Substitutions in a minibinder against SufE

The target is the Fe-S metabolism protein SufE from Aliidiomarina.

Target sequence: MTWPTADEIQTSLQQANGWEARYRLLLQWARHLTAEDLAERSNDNYVDGCEAAVWLDYTVKSDATLYFQADSESRLIRGLLVVLFAPLQNQTPATIANFDFNAWLTTCQLTHQLTPSRTNGLYQITLRAQALSRSLQP

Starting minibinder sequence: NEKIFSLEEPEDLAEFIRIFIMGEASEELYKEVKEIAKIDDEKERSAAMRKVRAEVSKEMEAQEAAANQ

Backbone model:
């Protein structure tokens, strides 16, 4: 699995000088996703409400933690998904359902990207991920 | 292998605007970039691109400042 770790992402984004450097990092991470990190582009995986198409899937591991797969037709959105899901990878459904995405994105200097907006769709994606995780709790 | 994404390219900047800039500013900047892409003269197109990228940077800084307060 080649998804960057939350610590790796946080360190890189905090060291980047300015918004352009931060978004170049998103593109670099998106380019390095492998087939096992990418969601199939099926109707079942489609996330409604996003400006660019987004697909989200998951695998329940033997230790009851989740591994998310994601994809988008936009390279920039794909990179945002890498950042968004890095702290969720290999976590329990309970942890994911209660995750504070605003605190995480603030740490990454991307706070404004999580506003309830249909332009980038990140808010809708967080709602979908948490709804899936709640449904997997006993 | 993959085309390198660059905010100096009109298509890539237009995508950035649609994704990361909100509200009326997004529509205005997007339209401006699409018109710049139609300019045939490379020097004129490059100058217009530098100008609109400065506008995008100003808008990004404003939106980040508002969010971080």
């Amino acid at each position: 699995m080649t998804w960057p770790t939350a610590d790796e992402i946080q360190t890189s984004l905090q060291q980047a000088n300015g918004w352009e450097a931060r978004y170049r990092l998103l593109l670099q991470w998106a380019r390095h996703l492998t087939a096992e990190d990418l969601a199939e582009r099926s109707n079942d995986n489609y996330v409604d409400g996003c400006e660019a198409a987004v697909w989200l899937d998951y695998t329940v591991k033997s230790d009851a933690t989740l591994y998310f797969q994601a994809d988008s037709e936009s390279r920039l959105i794909r990179g945002l998904l890498v950042v968004l899901f890095a702290p969720l990878q290999n976590q329990t459904p309970a942890t994911i359902a209660n995750f504070d995405f605003n605190a995480w994105l603030t740490t990454c200097q991307l706070t404004h990207q999580l506003t309830p907006s249909r332009t980038n769709g990140l808010y809708q994606i967080t709602l979908r991920a948490q709804a899936l995780s709640r449904s997997l709790q006993p | 292998n993959e085309k390198i994404f660059s905010l100096e390219e009109p298509e890539d900047l237009a995508e950035f605007i649609r994704i990361f800039i909100m509200g009326e500013a997004s529509e205005e900047l997007y339209k401006e970039v699409k018109e710049i892409a139609k300019i045939d003269d490379e020097k004129e197109r490059s100058a217009a691109m530098r100008k609109v990228r400065a506008e995008v940077s100003k808008e990004m800084e404003a939106q980040e400042a508002a969010a971080n307060q």

Every structure and effect on binding here is a computed estimate, presumably a sensible one, and none has been measured.

What does E2Y/F16E do to the starting binder? It is predicted to weaken binding, so the start remains the working design. Loop residue E2 only grazes target R31, whereas F16 in helix 1 rests against target W19, Y23 and L76. The mutant cannot be placed reliably, perhaps because a charge suits that hydrophobic patch poorly.

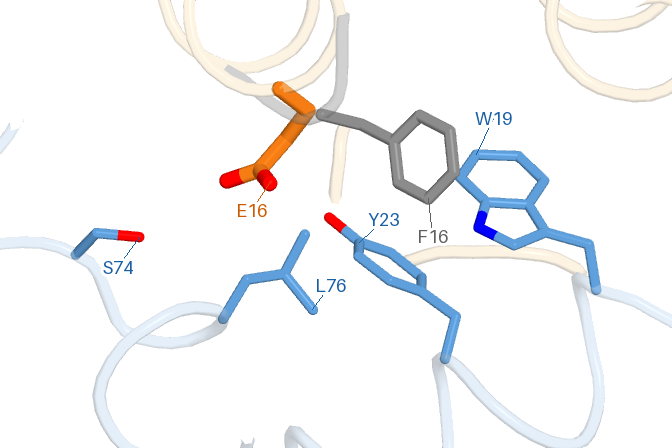
F16E beside target W19, Y23 and L76, with the old side chain gray, the new one orange and target residues blue. Dashes in these pictures mark polar contacts in a single prediction; the discussion ignores those that don't recur across predictions.

How does F16R/E64A fare? It scores far below the working design. The same patch is offered a positive charge, while helix 3 gives up the salt bridge from E64 to target R22. Either could hurt, and no dependable pose emerges.

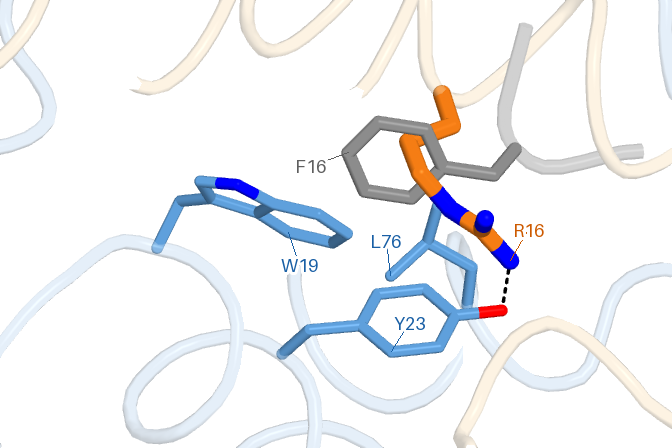
F16R with target W19, Y23 and L76.

What comes of E15W/R53K/E64I? This mutant is expected to reduce affinity. E15 in helix 1 hydrogen-bonds to target S74, and R53 and E64 in helix 3 pair with target E20 and R22. Disturbing these polar links may be the cost, though the new arrangement is uncertain.

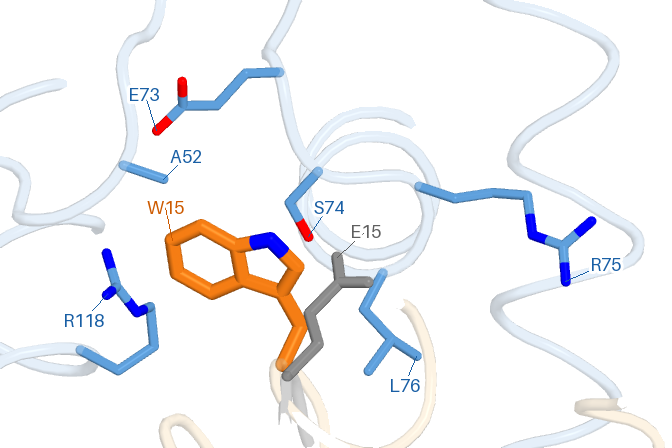
E15W with target S74, R75, L76 and R118.

What about F5I/L7A/I21V/S57K? It scores about level with the working design and is not kept. In the opening loop, I5 trades target L27, R75 and L76 for R24, and A7 lets go. Helix 3 loses the hydrogen bond from S57 to target W19. The binder shifts, and fresh helix 1 contacts with target Y23, L27 and L76 may compensate.

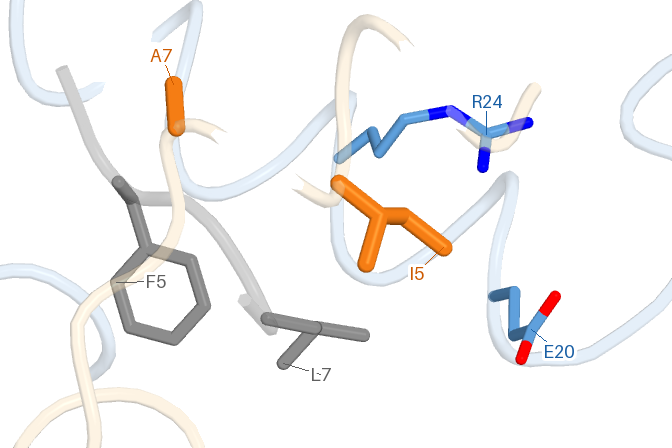
F5I/L7A near target E20 and R24, with the old binder overlaid on the new pose.

How does E15D/E64N/A67K compare? Binding is predicted to weaken. D15 retains the hydrogen bond to target S74, and K67 in helix 3 still meets target H112. Neutral N64 loses the salt bridge to target R22, a plausible but unisolated cause.

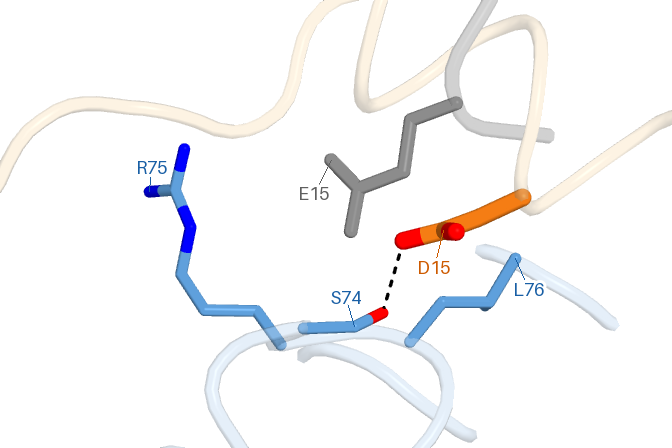
E15D with target S74, R75 and L76.

What follows from E15R/M22L/V56Y? Affinity is expected to fall sharply. Loop residue M22 and helix 3 residue V56 only brush the target beforehand, while R15 reverses the charge beside target S74. With no trustworthy pose, the cause stays open.

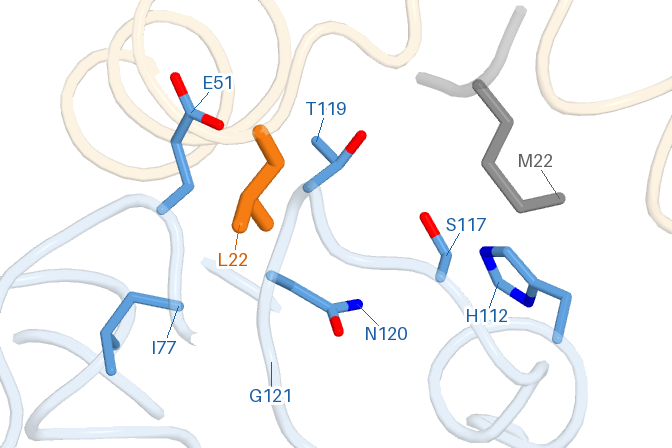
M22L overlaid on the earlier pose, near target H112, S117 and N120.

What happens with E15Q/I19S? The pair is predicted to strengthen binding and becomes the working design. In helix 1, I19 lies against target L76, I77 and N120. Small, polar S19 instead hydrogen-bonds to target R118, as does Q15, and makes a backbone-to-backbone hydrogen bond with target T115. The binder shifts, and this network seems to outweigh the old packing, though neither substitution can claim the credit alone.

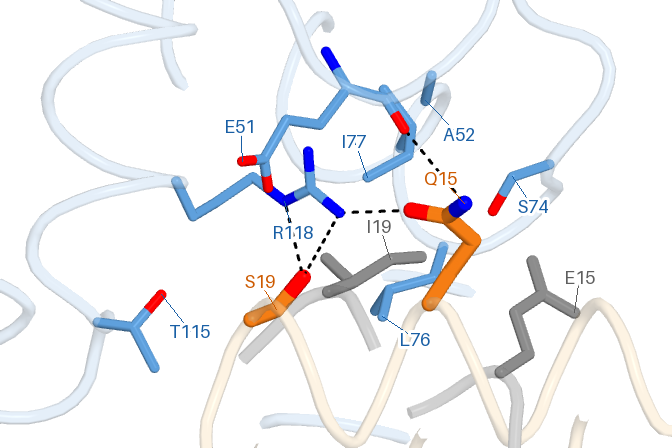
E15Q/I19S with target S74, T115 and R118.

Where does F5M/R18S/F20K/E61K land? It scores far below the working design, with no reliable placement. In helix 1, R18 surrenders its salt bridge to target E51, and a charge replaces the F20 ring against target L76, Q113 and L114. Both look costly, but F5 and E61 also touch target W19 beforehand.

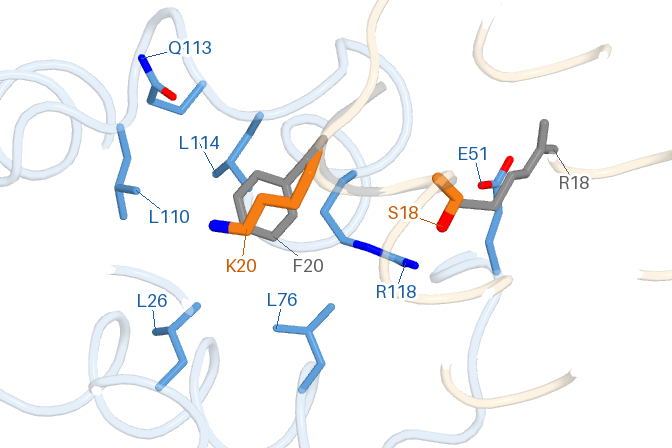
R18S/F20K overlaid on the earlier pose, near target E51, L76 and L114.

What is the effect of F16Y/S19T? It is expected to reduce affinity. T19 preserves the bonds to target T115 and R118 and reaches target L76, which Y16 leaves. Binder F20 also loses target L114, and hydrogen bonds to target W19 and Y23 disappear, so even small additions may unsettle the fit.

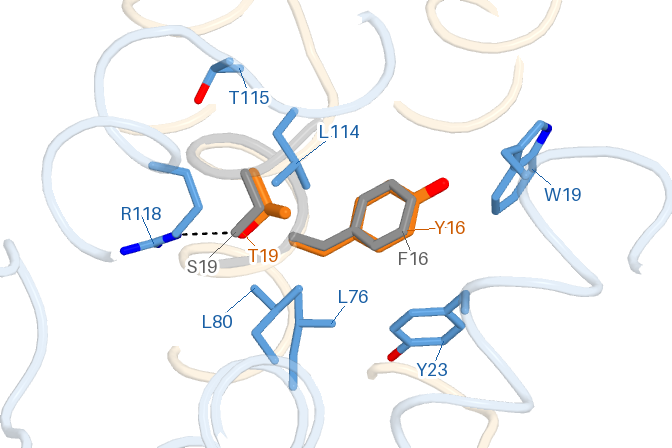
F16Y/S19T with target W19, Y23, L76 and R118.

How does I4E/F5Y/I21V do? It scores above the working design, and all three loop substitutions carry forward. I4 leans on target R24, whereas E4 forms a salt bridge with target R31. Y5 exchanges packing against target W19, E20 and Y23 for a hydrogen bond to R24. V21 stays marginal, so polar partners for these arginines may explain the gain.

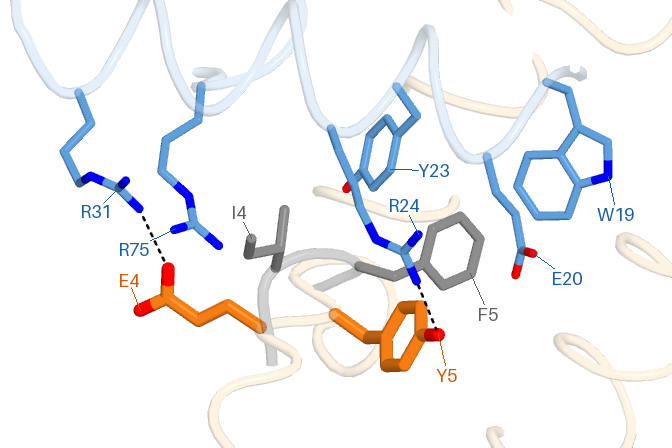
I4E/F5Y with target Y23, R24 and R31.

What does Q15L/F20L/M22A/E64R bring? It is predicted to weaken binding greatly. L15 cannot hydrogen-bond to target R118, the smaller L20 and A22 lose their hold on target Q113 and L114, and R64 faces the like charge of target R22. The binder moves, and S19 loses its hydrogen bonds too.

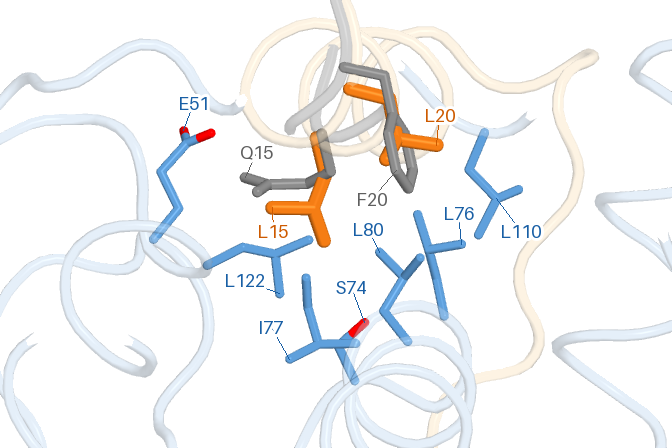
Q15L/F20L near target E51, I77 and L80, with the old binder overlaid on the new pose.

And F16W/S19L/E64Q? Predicted affinity is about unchanged, and the working design stays. L19 swaps the bonds to target T115 and R118 for contact with I77, and Q64 disengages. In the shifted pose, the larger W16 reaches target L26 and the opening loop gains contacts, which may balance those losses.

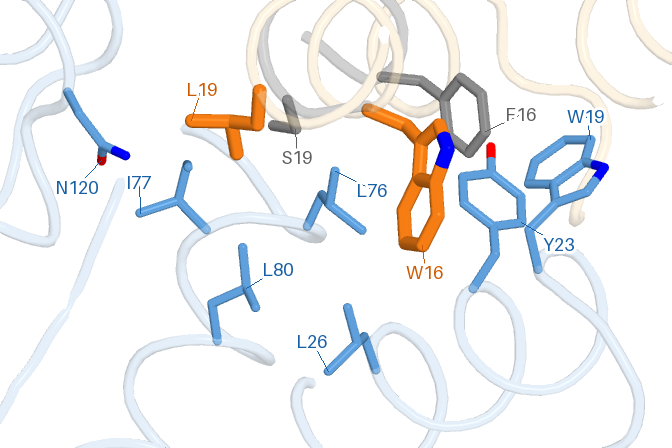
F16W/S19L with target W19, Y23, L26 and I77.

What results from I17V/M22H/V56I? It scores about the same and is set aside. V17 in helix 1 has no lasting contact, H22 hydrogen-bonds to the backbone of target Q113, and I56 reaches target W19. Losses elsewhere, including that between F20 and target L76, may cancel these gains.

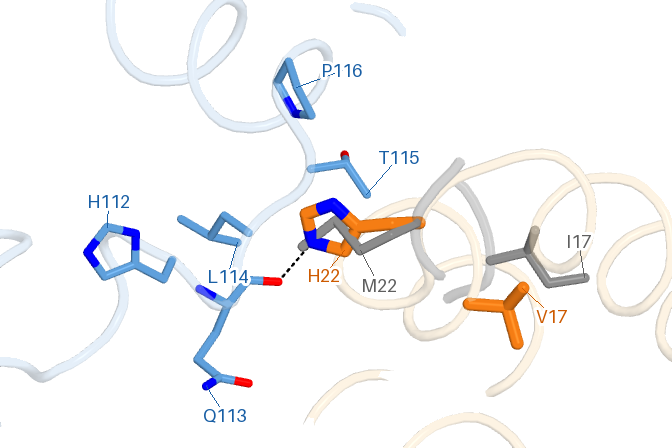
I17V/M22H with target Q113, L114 and T115.

How does L7E/F16I turn out? A large reduction in affinity is expected. Yet loop residue E7 keeps target Y23 and adds a salt bridge to target R24, while I16 touches the same residues as F16. The contacts do not explain this result.

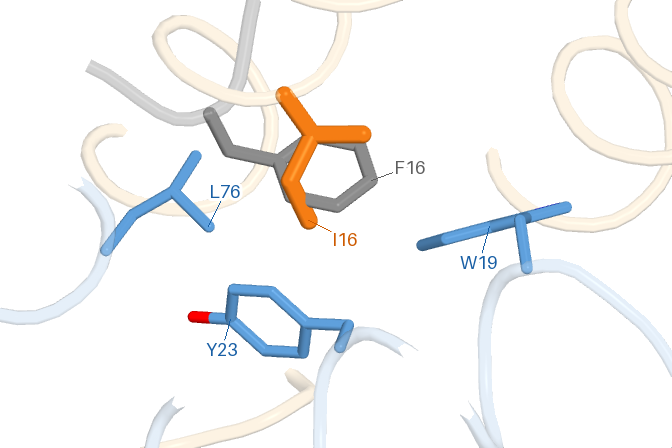
F16I with target W19, Y23 and L76.

What does E9D/F16M/M22H/V56I do? It is expected to enhance affinity and becomes the working design. Unlike E9, loop residue D9 forms a salt bridge with target R75. Flexible M16 keeps target W19 and Y23 but leaves L76, H22 rests on target T115, and I56 meets target W19. Since M22H and V56I give no net gain alongside I17V, E9D or F16M may make the difference.

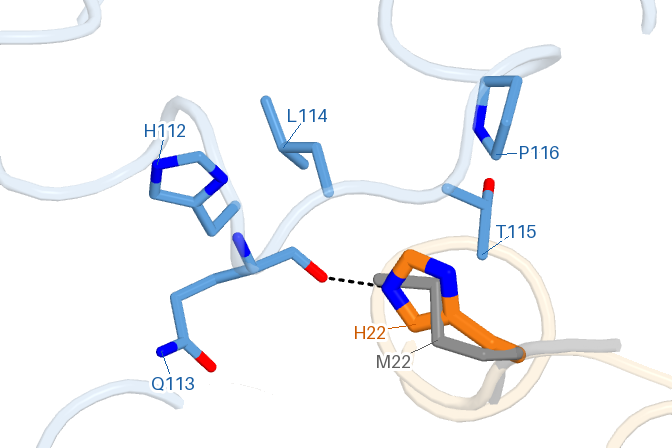
M22H with target Q113, T115 and P116.

How does Y5D/D9Y/D12F/F20Y compare? It scores far below the working design, and its pose is unresolved. Both D9 and helix 1 residue D12 give up the charges that pair with target R75. The Y5 ring against target R31 also goes, and Y20 adds a hydroxyl at a leucine-rich site. Any of these could contribute.

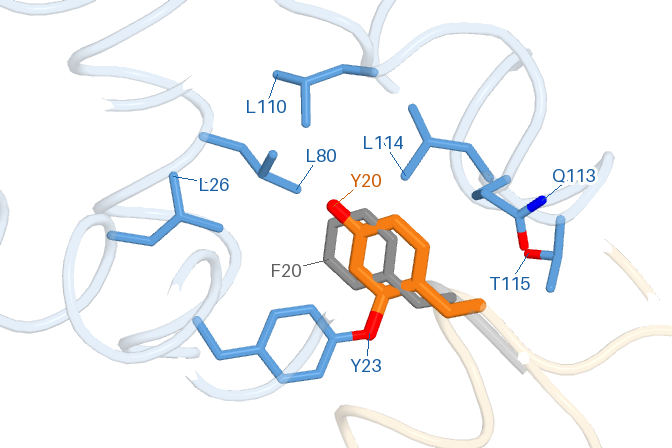
F20Y with target L26, L110 and L114.

What comes of E4I/Q15E/M16F/S19I? These returns to starting residues are predicted to weaken binding substantially. Position 4 is out of contact either way, and F16 keeps the partners of M16. E15 and I19 lose the hydrogen bonds to target R118 and T115, and the binder shifts, parting D9 from target R75. Those polar losses probably matter.

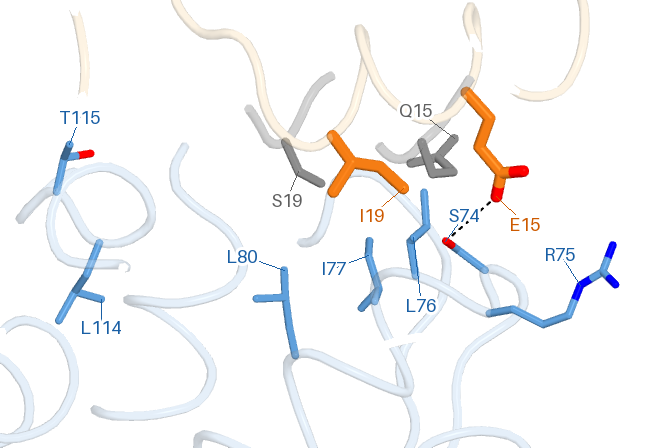
Q15E/S19I with target S74, L76, I77 and T115.

What about K34M/E55K/E61A? Little change in affinity is expected, and the mutant is not kept. Position 34 in helix 2 and positions 55 and 61 in helix 3 make no stable target contact before or after, which fits the result.

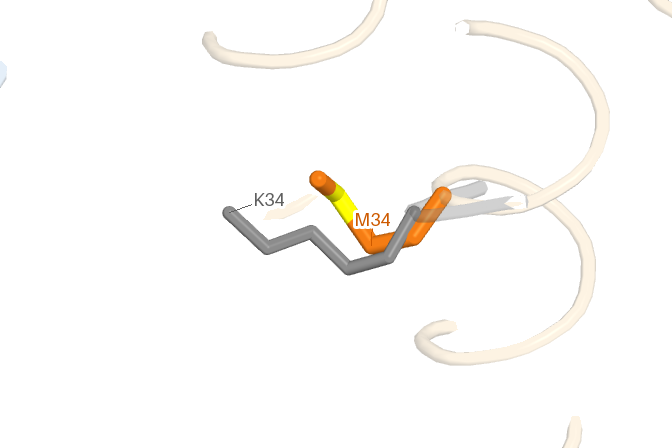
K34M, with no target residue near enough to draw.

Where does Q15L/H22Y/E64Q land? It scores far below the working design. Y22 gains a hydrogen bond to the backbone of target L114, and position 64 has little contact to lose. L15 lies against target L76 and I77 but forfeits the bond to R118, while F20 slips from target R22 and L110. These losses may dominate.

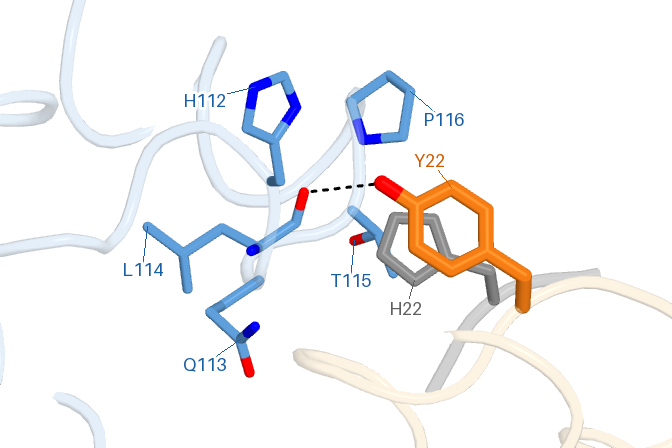
H22Y with target L114, T115 and P116.

The best design carries I4E/F5Y/E9D/E15Q/F16M/I19S/I21V/M22H/V56I. It scores far above the start, and its interface is modelled with confidence.

Final sequence: NEKEYSLEDPEDLAQMIRSFVHGEASEELYKEVKEIAKIDDEKERSAAMRKVRAEISKEMEAQEAAANQ

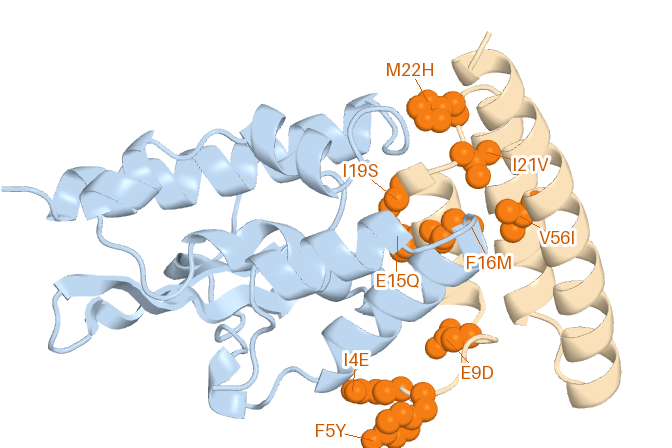
The final complex, with the target pale blue, the binder pale orange and substituted side chains as orange spheres.

The predictions favor a helix 1 that combines hydrophobic packing with specific polar bonds. Binder F20 sits among target L26, L110 and L114, while L13 and M16 cover target W19 and Y23. Beside them, neutral, polar Q15 and small S19 hydrogen-bond to target R118, the backbones of R18 and S19 engage target T115, and R18 pairs with target E51. Acidic side chains at binder positions 9 and 12 suit target R75. Helix 3 surrounds target W19 with hydrophobic I56 and M60, hydrogen-bonding S57, and R53, which also pairs with target E20.

The predictions disfavor a charge at binder position 16, replacing F20, leucine in place of Q15, and removing the acids facing target R75. Larger residues at position 19 bring no gain, although leucine breaks even in a shifted pose alongside W16. Because every mutant combines substitutions, these preferences for individual positions remain inferences.